# Minibinder design review: a Pseudomonadota copper-binding protein

The target is a copper-binding protein from Pseudomonadota, or possibly one domain of it.

Target sequence: MKTHFAIAAVATLALSGLAYAKGDLTLKPTELEELTVGLGDSGFGVSQQKYELETGKSYTLTIKSTGKKECAWQSPGLFQNIFLRKVEAGGMEIKAVHLTELEFEEEGEAEMFFVPIKPGNYAWYCKGMEERGMKGEFIVK

Starting binder: SQEEEIKRMDEKLVVLAIAVAKSGSDEHLQYLKKAHSYEVEYYKVMARGGEEARQEAGRILEQLKAAAEELARRLAQ

Backbone model:
Amino acid sequence: MKTHFAIAAVATLALSGLAYAKGDLTLKPTELEELTVGLGDSGFGVSQQKYELETGKSYTLTIKSTGKKECAWQSPGLFQNIFLRKVEAGGMEIKAVHLTELEFEEEGEAEMFFVPIKPGNYAWYCKGMEERGMKGEFIVK
Amino acid sequence: SQEEEIKRMDEKLVVLAIAVAKSGSDEHLQYLKKAHSYEVEYYKVMARGGEEARQEAGRILEQLKAAAEELARRLAQ
Repeated sequence: MKTHFAIAAVATLALSGLAYAKGDLTLKPTELEELTVGLGDSGFGVSQQKYELETGKSYTLTIKSTGKKECAWQSPGLFQNIFLRKVEAGGMEIKAVHLTELEFEEEGEAEMFFVPIKPGNYAWYCKGMEERGMKGEFIVK
Repeated sequence: SQEEEIKRMDEKLVVLAIAVAKSGSDEHLQYLKKAHSYEVEYYKVMARGGEEARQEAGRILEQLKAAAEELARRLAQ
């Protein structure tokens, strides 16, 4: 075999390696940019305001609070319209069908593993702090 | 084993969720939530420990499998 055959074989193996992890590609989530709440001198800043998501894709989102403001993090529309695989927090793996909130009373973080099911624009917010700007949205299509 | 089966079901539910999203059916979503509730109940029962809990969890696992199969059938229609 000459150089052309070897190049094609290498490319095929590289793609095959990525594709042949049974279950891993289907279950391997796309890692979203971390959402931090409690930023800035005031503690009302947020790192991200919008997430653009696709139905039928597996995601993970880490939500982190600085603790400057208590944040009862909610997104009722998103919570009703996803498959929630799990939440990881504090070394725990939390299995639940449905969330109503993730409450950060101090500095901390939680990671949600989920699949959006229905398209829509779903607000997220720190409950009671929306007028201070502790809010954003998930645009699911 | 029961442990291997629940791990297989963890993975299957994610695959089914992706298929439900593609279908866009509210009915399919409700079947997915039903199957998911059996999976959560399985872990809840197993957390109690002991042989009676394990036997009860085994029955819940069969309900989970049946619910997943029903959803798969509806998705194939």

All structures and binding effects described here are computed predictions, not measurements.

## Candidate 1

In this binder, Gln30 to Ala is predicted to leave binding unchanged. Neither side chain at this helix 2 position holds a steady target contact. The starting design remains the reference, the best design so far and the base for the next mutations.

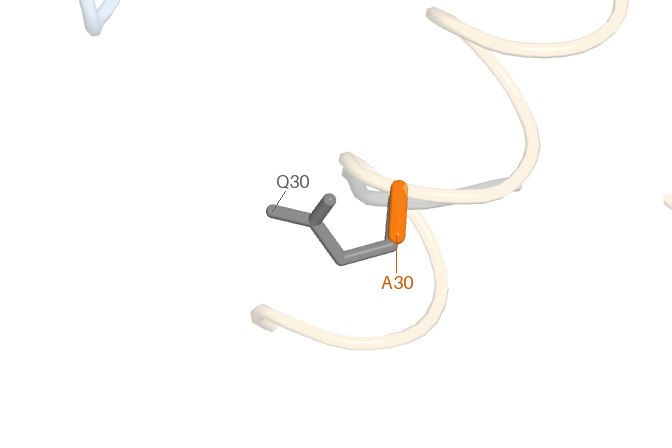
Gln30 to Ala, with no target residue near enough to draw; close-ups show old side chains gray, new ones orange and target residues blue. The close-ups each come from a single predicted structure, whose polar contacts are dashed; only those that persist from model to model count as bonds in the text.

## Candidate 2

Asp10 to Asn, Leu13 to Ile and Leu32 to Ile: predicted binding deteriorates versus the reference. The two leucines, on helices 1 and 2, both rest on target Phe83, while Asp10 only grazes target Lys95. Isoleucine branches closer to the backbone and may fit the ring less well, but the candidate has no reliable pose to check.

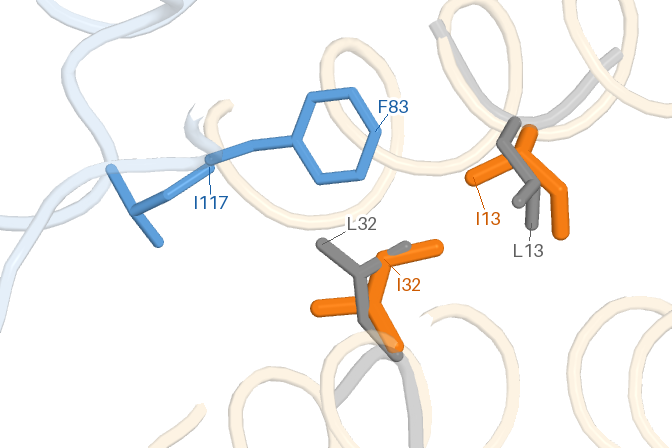
Leu13 to Ile and Leu32 to Ile, overlaid on the earlier pose, with target Phe83 and Ile117.

## Candidate 3

With Val14 to Met, the binder is predicted to bind more strongly than the reference. Valine on helix 1 lies against target Arg85, whereas methionine reaches target Phe83 and Val115. Covering that hydrophobic patch plausibly outweighs the lost contact between binder Tyr43 and target Lys95. This becomes the reference.

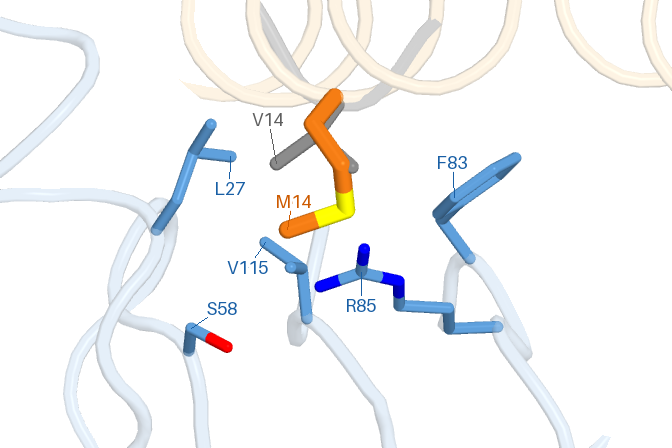
Val14 to Met, with the old binder overlaid on the new pose, near target Phe83, Arg85 and Val115.

## Candidate 4

The binding outlook for His36 to Gln is likely neutral. Glutamine reproduces histidine's role on helix 2, packing against target Phe83 and Val97 and hydrogen-bonding to the target's Leu84 backbone. Binder Asp10 gains salt bridges to target Arg85 and Lys95, and binder Leu29 loses touch with target Lys118, with no net benefit. His36 stays.

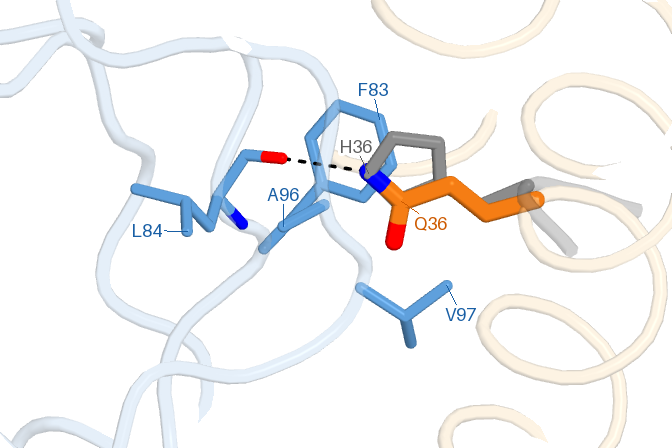
His36 to Gln, with target Phe83, Leu84, Ala96 and Val97.

## Candidate 5

Against the target, the candidate with Ala21 to Glu, Lys22 to His and Ala76 to Lys is predicted to perform far worse than the reference. No dependable pose emerges. Ala21 sits against target Thr55 and Ile117, whereas the other two contribute little or no contact. A larger, charged side chain at 21 is the likeliest problem, though it is not isolated.

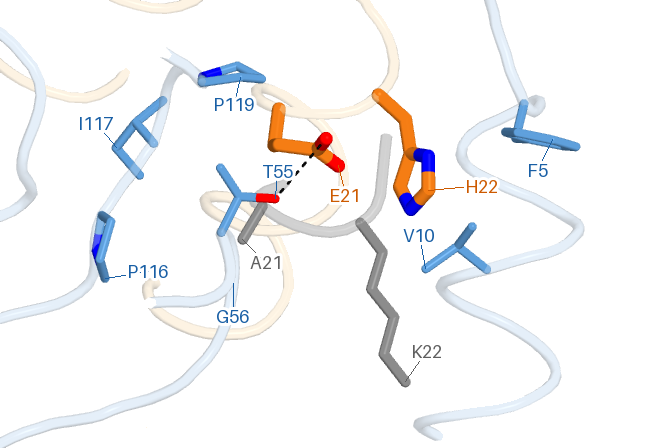
Ala21 to Glu and Lys22 to His, with target residues including Thr55, Gly56 and Ile117.

## Candidate 6

Ala21 to Leu appears strongly detrimental to predicted binding. Leucine keeps the contact with target Thr55 but loses Ile117, and binder Leu29 comes away from target Lys118. Since even a hydrophobic replacement fares badly, this spot on helix 1 probably has room for only a small side chain.

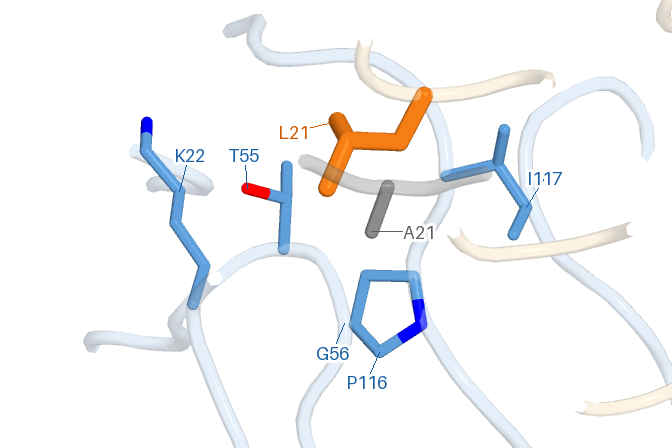
Ala21 to Leu, with target Thr55, Gly56, Pro116 and Ile117.

## Candidate 7

Glu11 to Ser, Leu75 to Val and Ala76 to Glu together make no difference to predicted binding. Positions 75 and 76, on helix 3, have no steady target contact before or after. Ser11 brushes target Asp24, and binder Val15 picks up target Tyr20, without evident reward. None is kept.

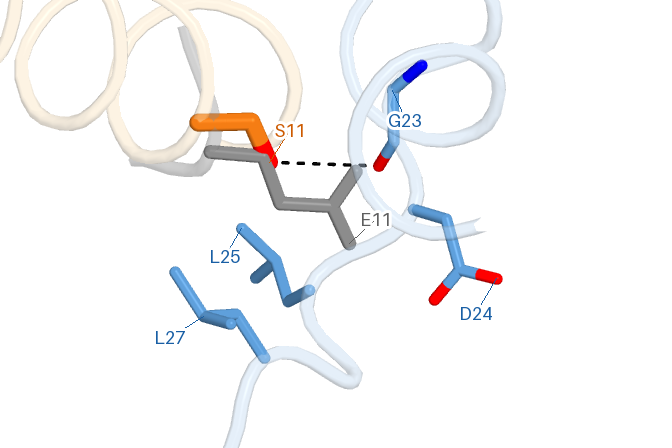
Glu11 to Ser, with target Gly23, Asp24, Leu25 and Leu27.

## Candidate 8

Leu13 to Ala with Tyr43 to Glu: predicted binding falls far below the reference. The complex cannot be modelled with confidence. Alanine removes most of a side chain covering target Phe83, while Tyr43 only skims target Lys95 in the reference. Lost hydrophobic packing is the more plausible cause, although Glu43 may contribute.

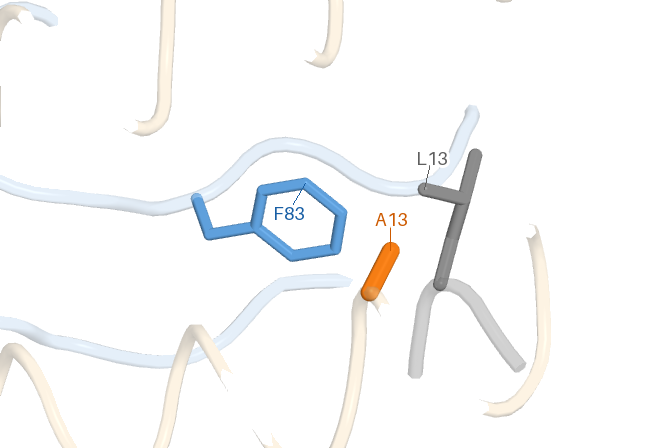
Leu13 to Ala, with target Phe83.

## Candidate 9

With Met14 to Ser and Ile18 to Tyr, the binder is expected to bind much less strongly than the reference. Serine trades packing on target Phe83 and Val115 for a hydrogen bond to target Arg85. Where isoleucine grazes target Gly56, tyrosine lies against Gly56, Leu18 and Lys22 of the target. These additions may not repay the lost hydrophobic cover, or the ring's bulk may itself be costly.

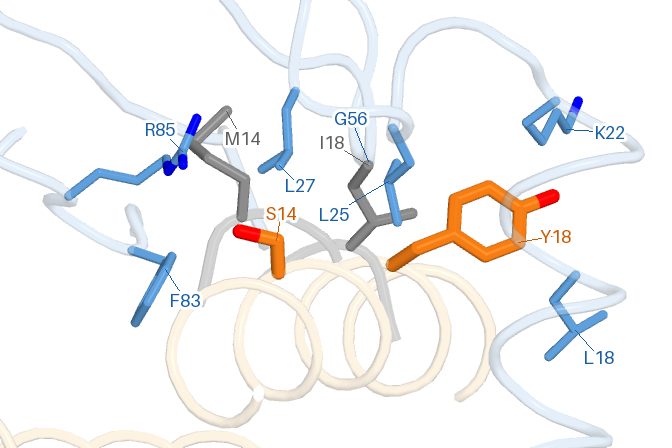
Met14 to Ser and Ile18 to Tyr, with target Leu18, Lys22, Gly56, Phe83 and Arg85.

## Candidate 10

The binding outlook for His36 to Phe with Val40 to Tyr is likely strongly negative, and no trustworthy pose is found. Phenylalanine cannot make histidine's side-chain hydrogen bond to the target's Leu84 backbone. Tyrosine puts a large ring where valine fits against target Ala96 and Val97. Either change could disrupt the seating of helix 2.

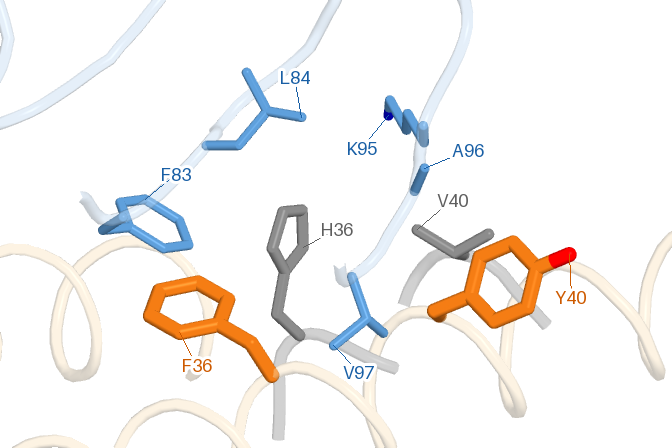
His36 to Phe and Val40 to Tyr, with target Phe83, Leu84, Ala96 and Val97.

## Candidate 11

The candidate with Ala17 to Gln, Ala21 to Ser and Asp26 to Gly is predicted to perform far worse than the reference. The alanines, which lie against target Phe83 (Ala17) and Thr55 and Ile117 (Ala21), become larger and polar. Glycine gives up Asp26's salt bridge to target Lys118 and may loosen helix 2. All three are suspects, and no reliable pose is available.

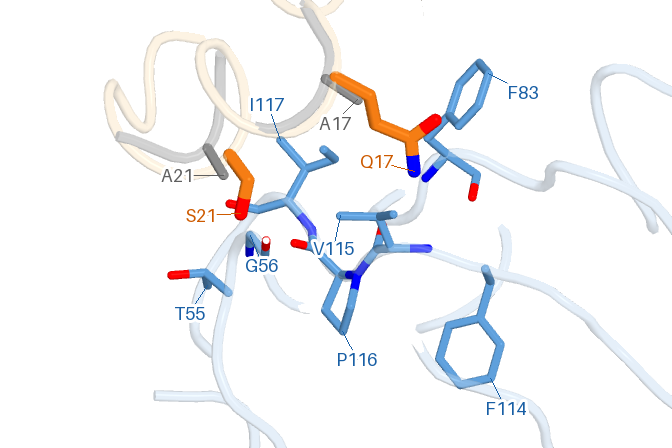
Ala17 to Gln and Ala21 to Ser, overlaid on the earlier pose, with target Thr55, Phe83, Val115 and Ile117.

## Candidate 12

Tyr31 to Met with Leu64 to Ala appears beneficial to predicted binding. Neither position, on helices 2 and 3 respectively, has a steady target contact, and binder His36 even loses its hydrogen bond to the target's Leu84 backbone. The contacts do not explain the gain. Both mutations enter the reference.

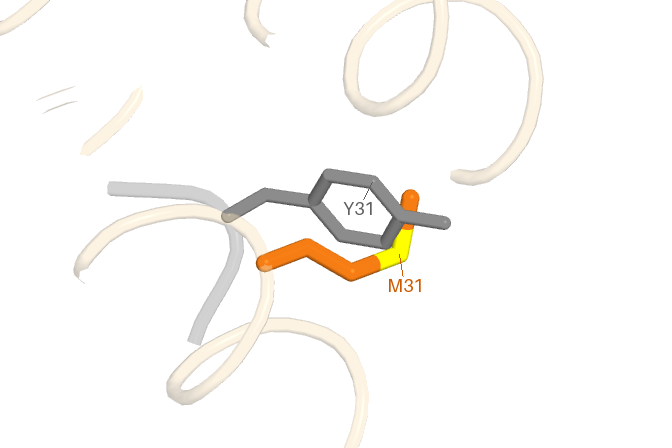
Tyr31 to Met, with no target residue near enough to draw.

## Candidate 13

In this binder, Met14 to Val, Lys22 to Glu and Leu29 to Phe together boost predicted binding. Phe29 keeps leucine's contacts with target Ile117 and Lys118 and adds Asn81. Val14 gives up target Phe83 and Val115, retains Arg85 and reaches Thr26, while Glu22 makes no steady contact.

Elsewhere, binder Ala17 takes up target Val115 and binder His36 regains its hydrogen bond, though binder Lys33 loses its bond to the target's Gln80 backbone. The broader ring at 29 is an attractive explanation, but the credit belongs to the set. This becomes the reference.

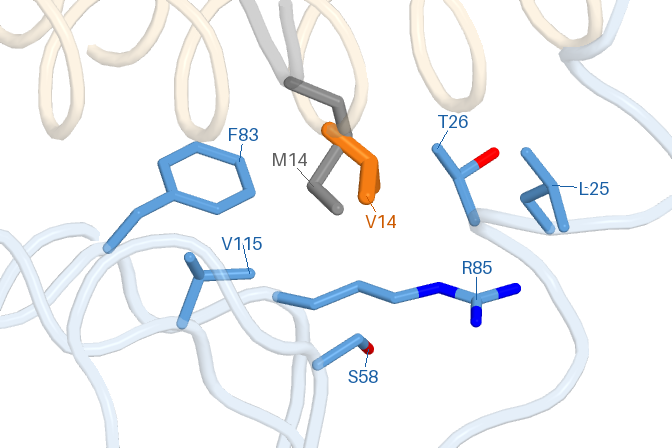
Met14 to Val, with target Thr26, Phe83, Arg85 and Val115.

## Candidate 14

Gln30 to Ser with Ser37 to Tyr: predicted binding holds steady versus the reference. Position 30 again makes no steady contact, and tyrosine, like serine, only grazes target Val97, so its ring seems to add little. Neither mutation is kept.

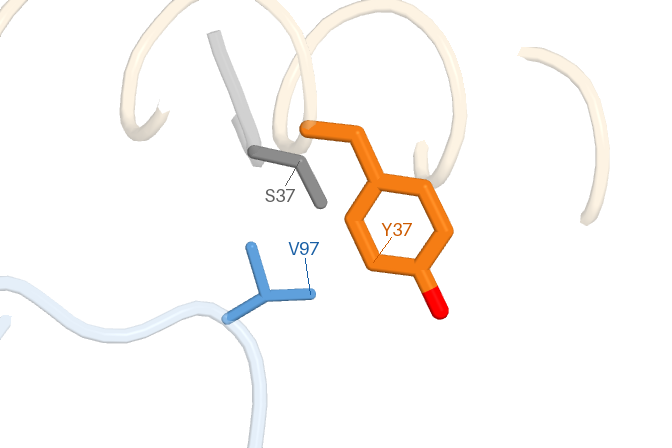
Ser37 to Tyr, with target Val97.

## Candidate 15

With Phe29 to Leu, Ser37 to Met and Val40 to Phe, the binder is expected to bind much less strongly than the reference. Leu29 loses target Asn81, and Phe40 loses target Ala96 while keeping Val97. Met37 settles against Val97, and binder Lys33 recovers its hydrogen bond, without compensating. As in candidate 10, a ring at 40 accompanies a large drop, suggesting limited space.

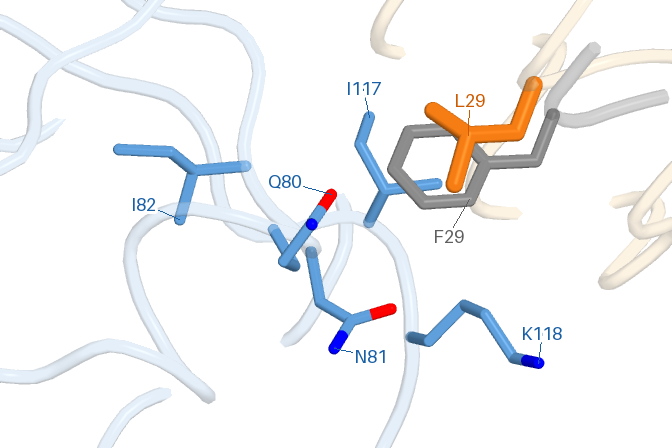
Phe29 to Leu, with target Asn81, Ile117 and Lys118.

## Candidate 16

The binding outlook for Glu11 to Asp, Val15 to Thr and Lys33 to Met is likely neutral. The pose shifts, and positions 11 and 15 lose their packing on target Leu27 and Leu18 respectively. Met33 reaches target Phe83, where lysine only brushes target Gln80. Gains and losses may cancel, and the reference stands.

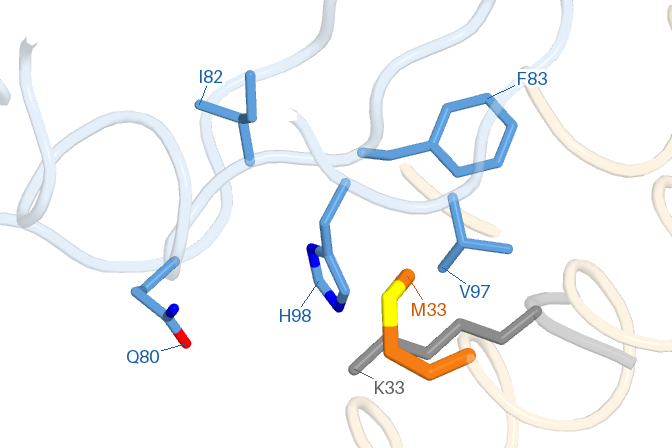
Lys33 to Met, with target Gln80, Phe83 and Val97.

## Candidate 17

Against the target, the Phe29 to Thr candidate is predicted to perform worse than the reference. The ring spans target Asn81, Ile117 and Lys118, whereas the short, polar threonine hardly reaches Ile117. This single mutation supports the value of a large hydrophobic side chain here.

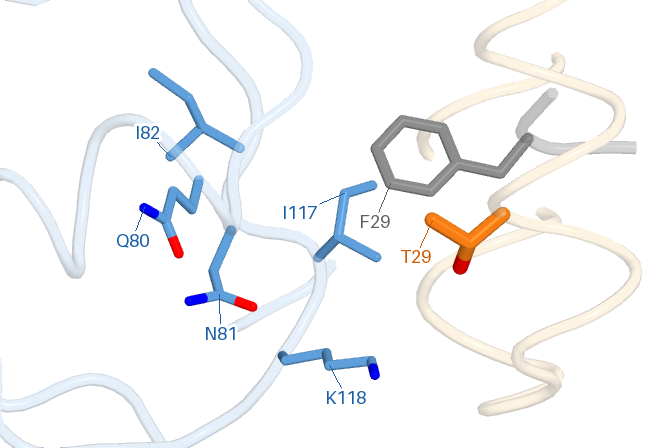
Phe29 to Thr, with target Asn81, Ile117 and Lys118.

## Candidate 18

Glu11 to Leu, Leu13 to Tyr and Lys33 to His together appear detrimental to predicted binding. Tyr13 still meets target Phe83 and His33 gains target Val97, but the pose shifts. Leu11 only grazes target Leu27, and binder Val14 loses target Thr26. The bulkier Tyr13 may displace helix 1, though this is not isolated.

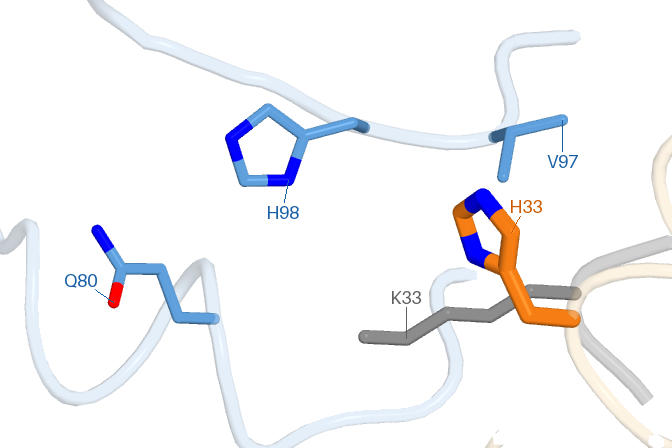
Lys33 to His, with target Gln80, Val97 and His98.

## The resulting design and what the target favors

Candidate 13 is the best overall, with a confidently modelled interface and far better predicted binding than the start. It carries Lys22 to Glu, Leu29 to Phe, Tyr31 to Met and Leu64 to Ala, with position 14 back to valine.

Final binder: SQEEEIKRMDEKLVVLAIAVAESGSDEHFQMLKKAHSYEVEYYKVMARGGEEARQEAGRILEQAKAAAEELARRLAQ

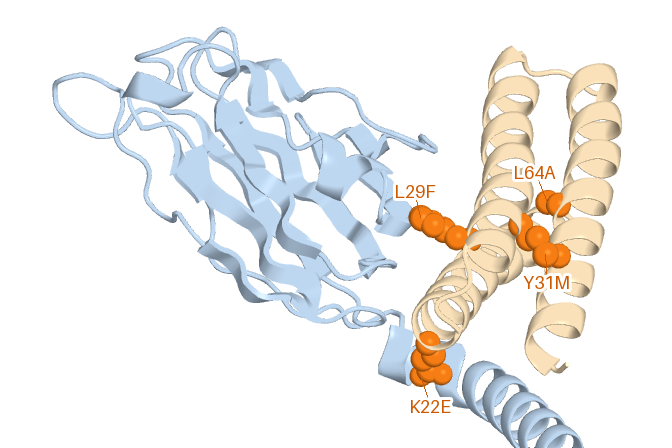
The final complex, with the target pale blue, the binder pale orange and side chains that differ from the start as orange spheres.

The predictions favor hydrophobic cover of target Phe83, supplied by binder Leu13, Ala17, Leu32 and His36. Binder position 29 suits a large hydrophobic side chain against target Asn81, Ile117 and Lys118, while position 14 accommodates valine or methionine, depending on context. Position 36 takes histidine or glutamine, either able to hydrogen-bond to the target's Leu84 backbone. Binder Asp10 and Asp26 form salt bridges with target Lys95 and Lys118 respectively, although their separate value is untested.

The models also favor compact side chains at the close contacts: alanine at binder positions 17 and 21, and valine at 40 against target Ala96 and Val97. Bulk at 21 is the clearest thing to avoid. On the weaker evidence of combined mutations, the predictions also discourage rings at 40, polar residues at 14 and 17, and replacing Leu13.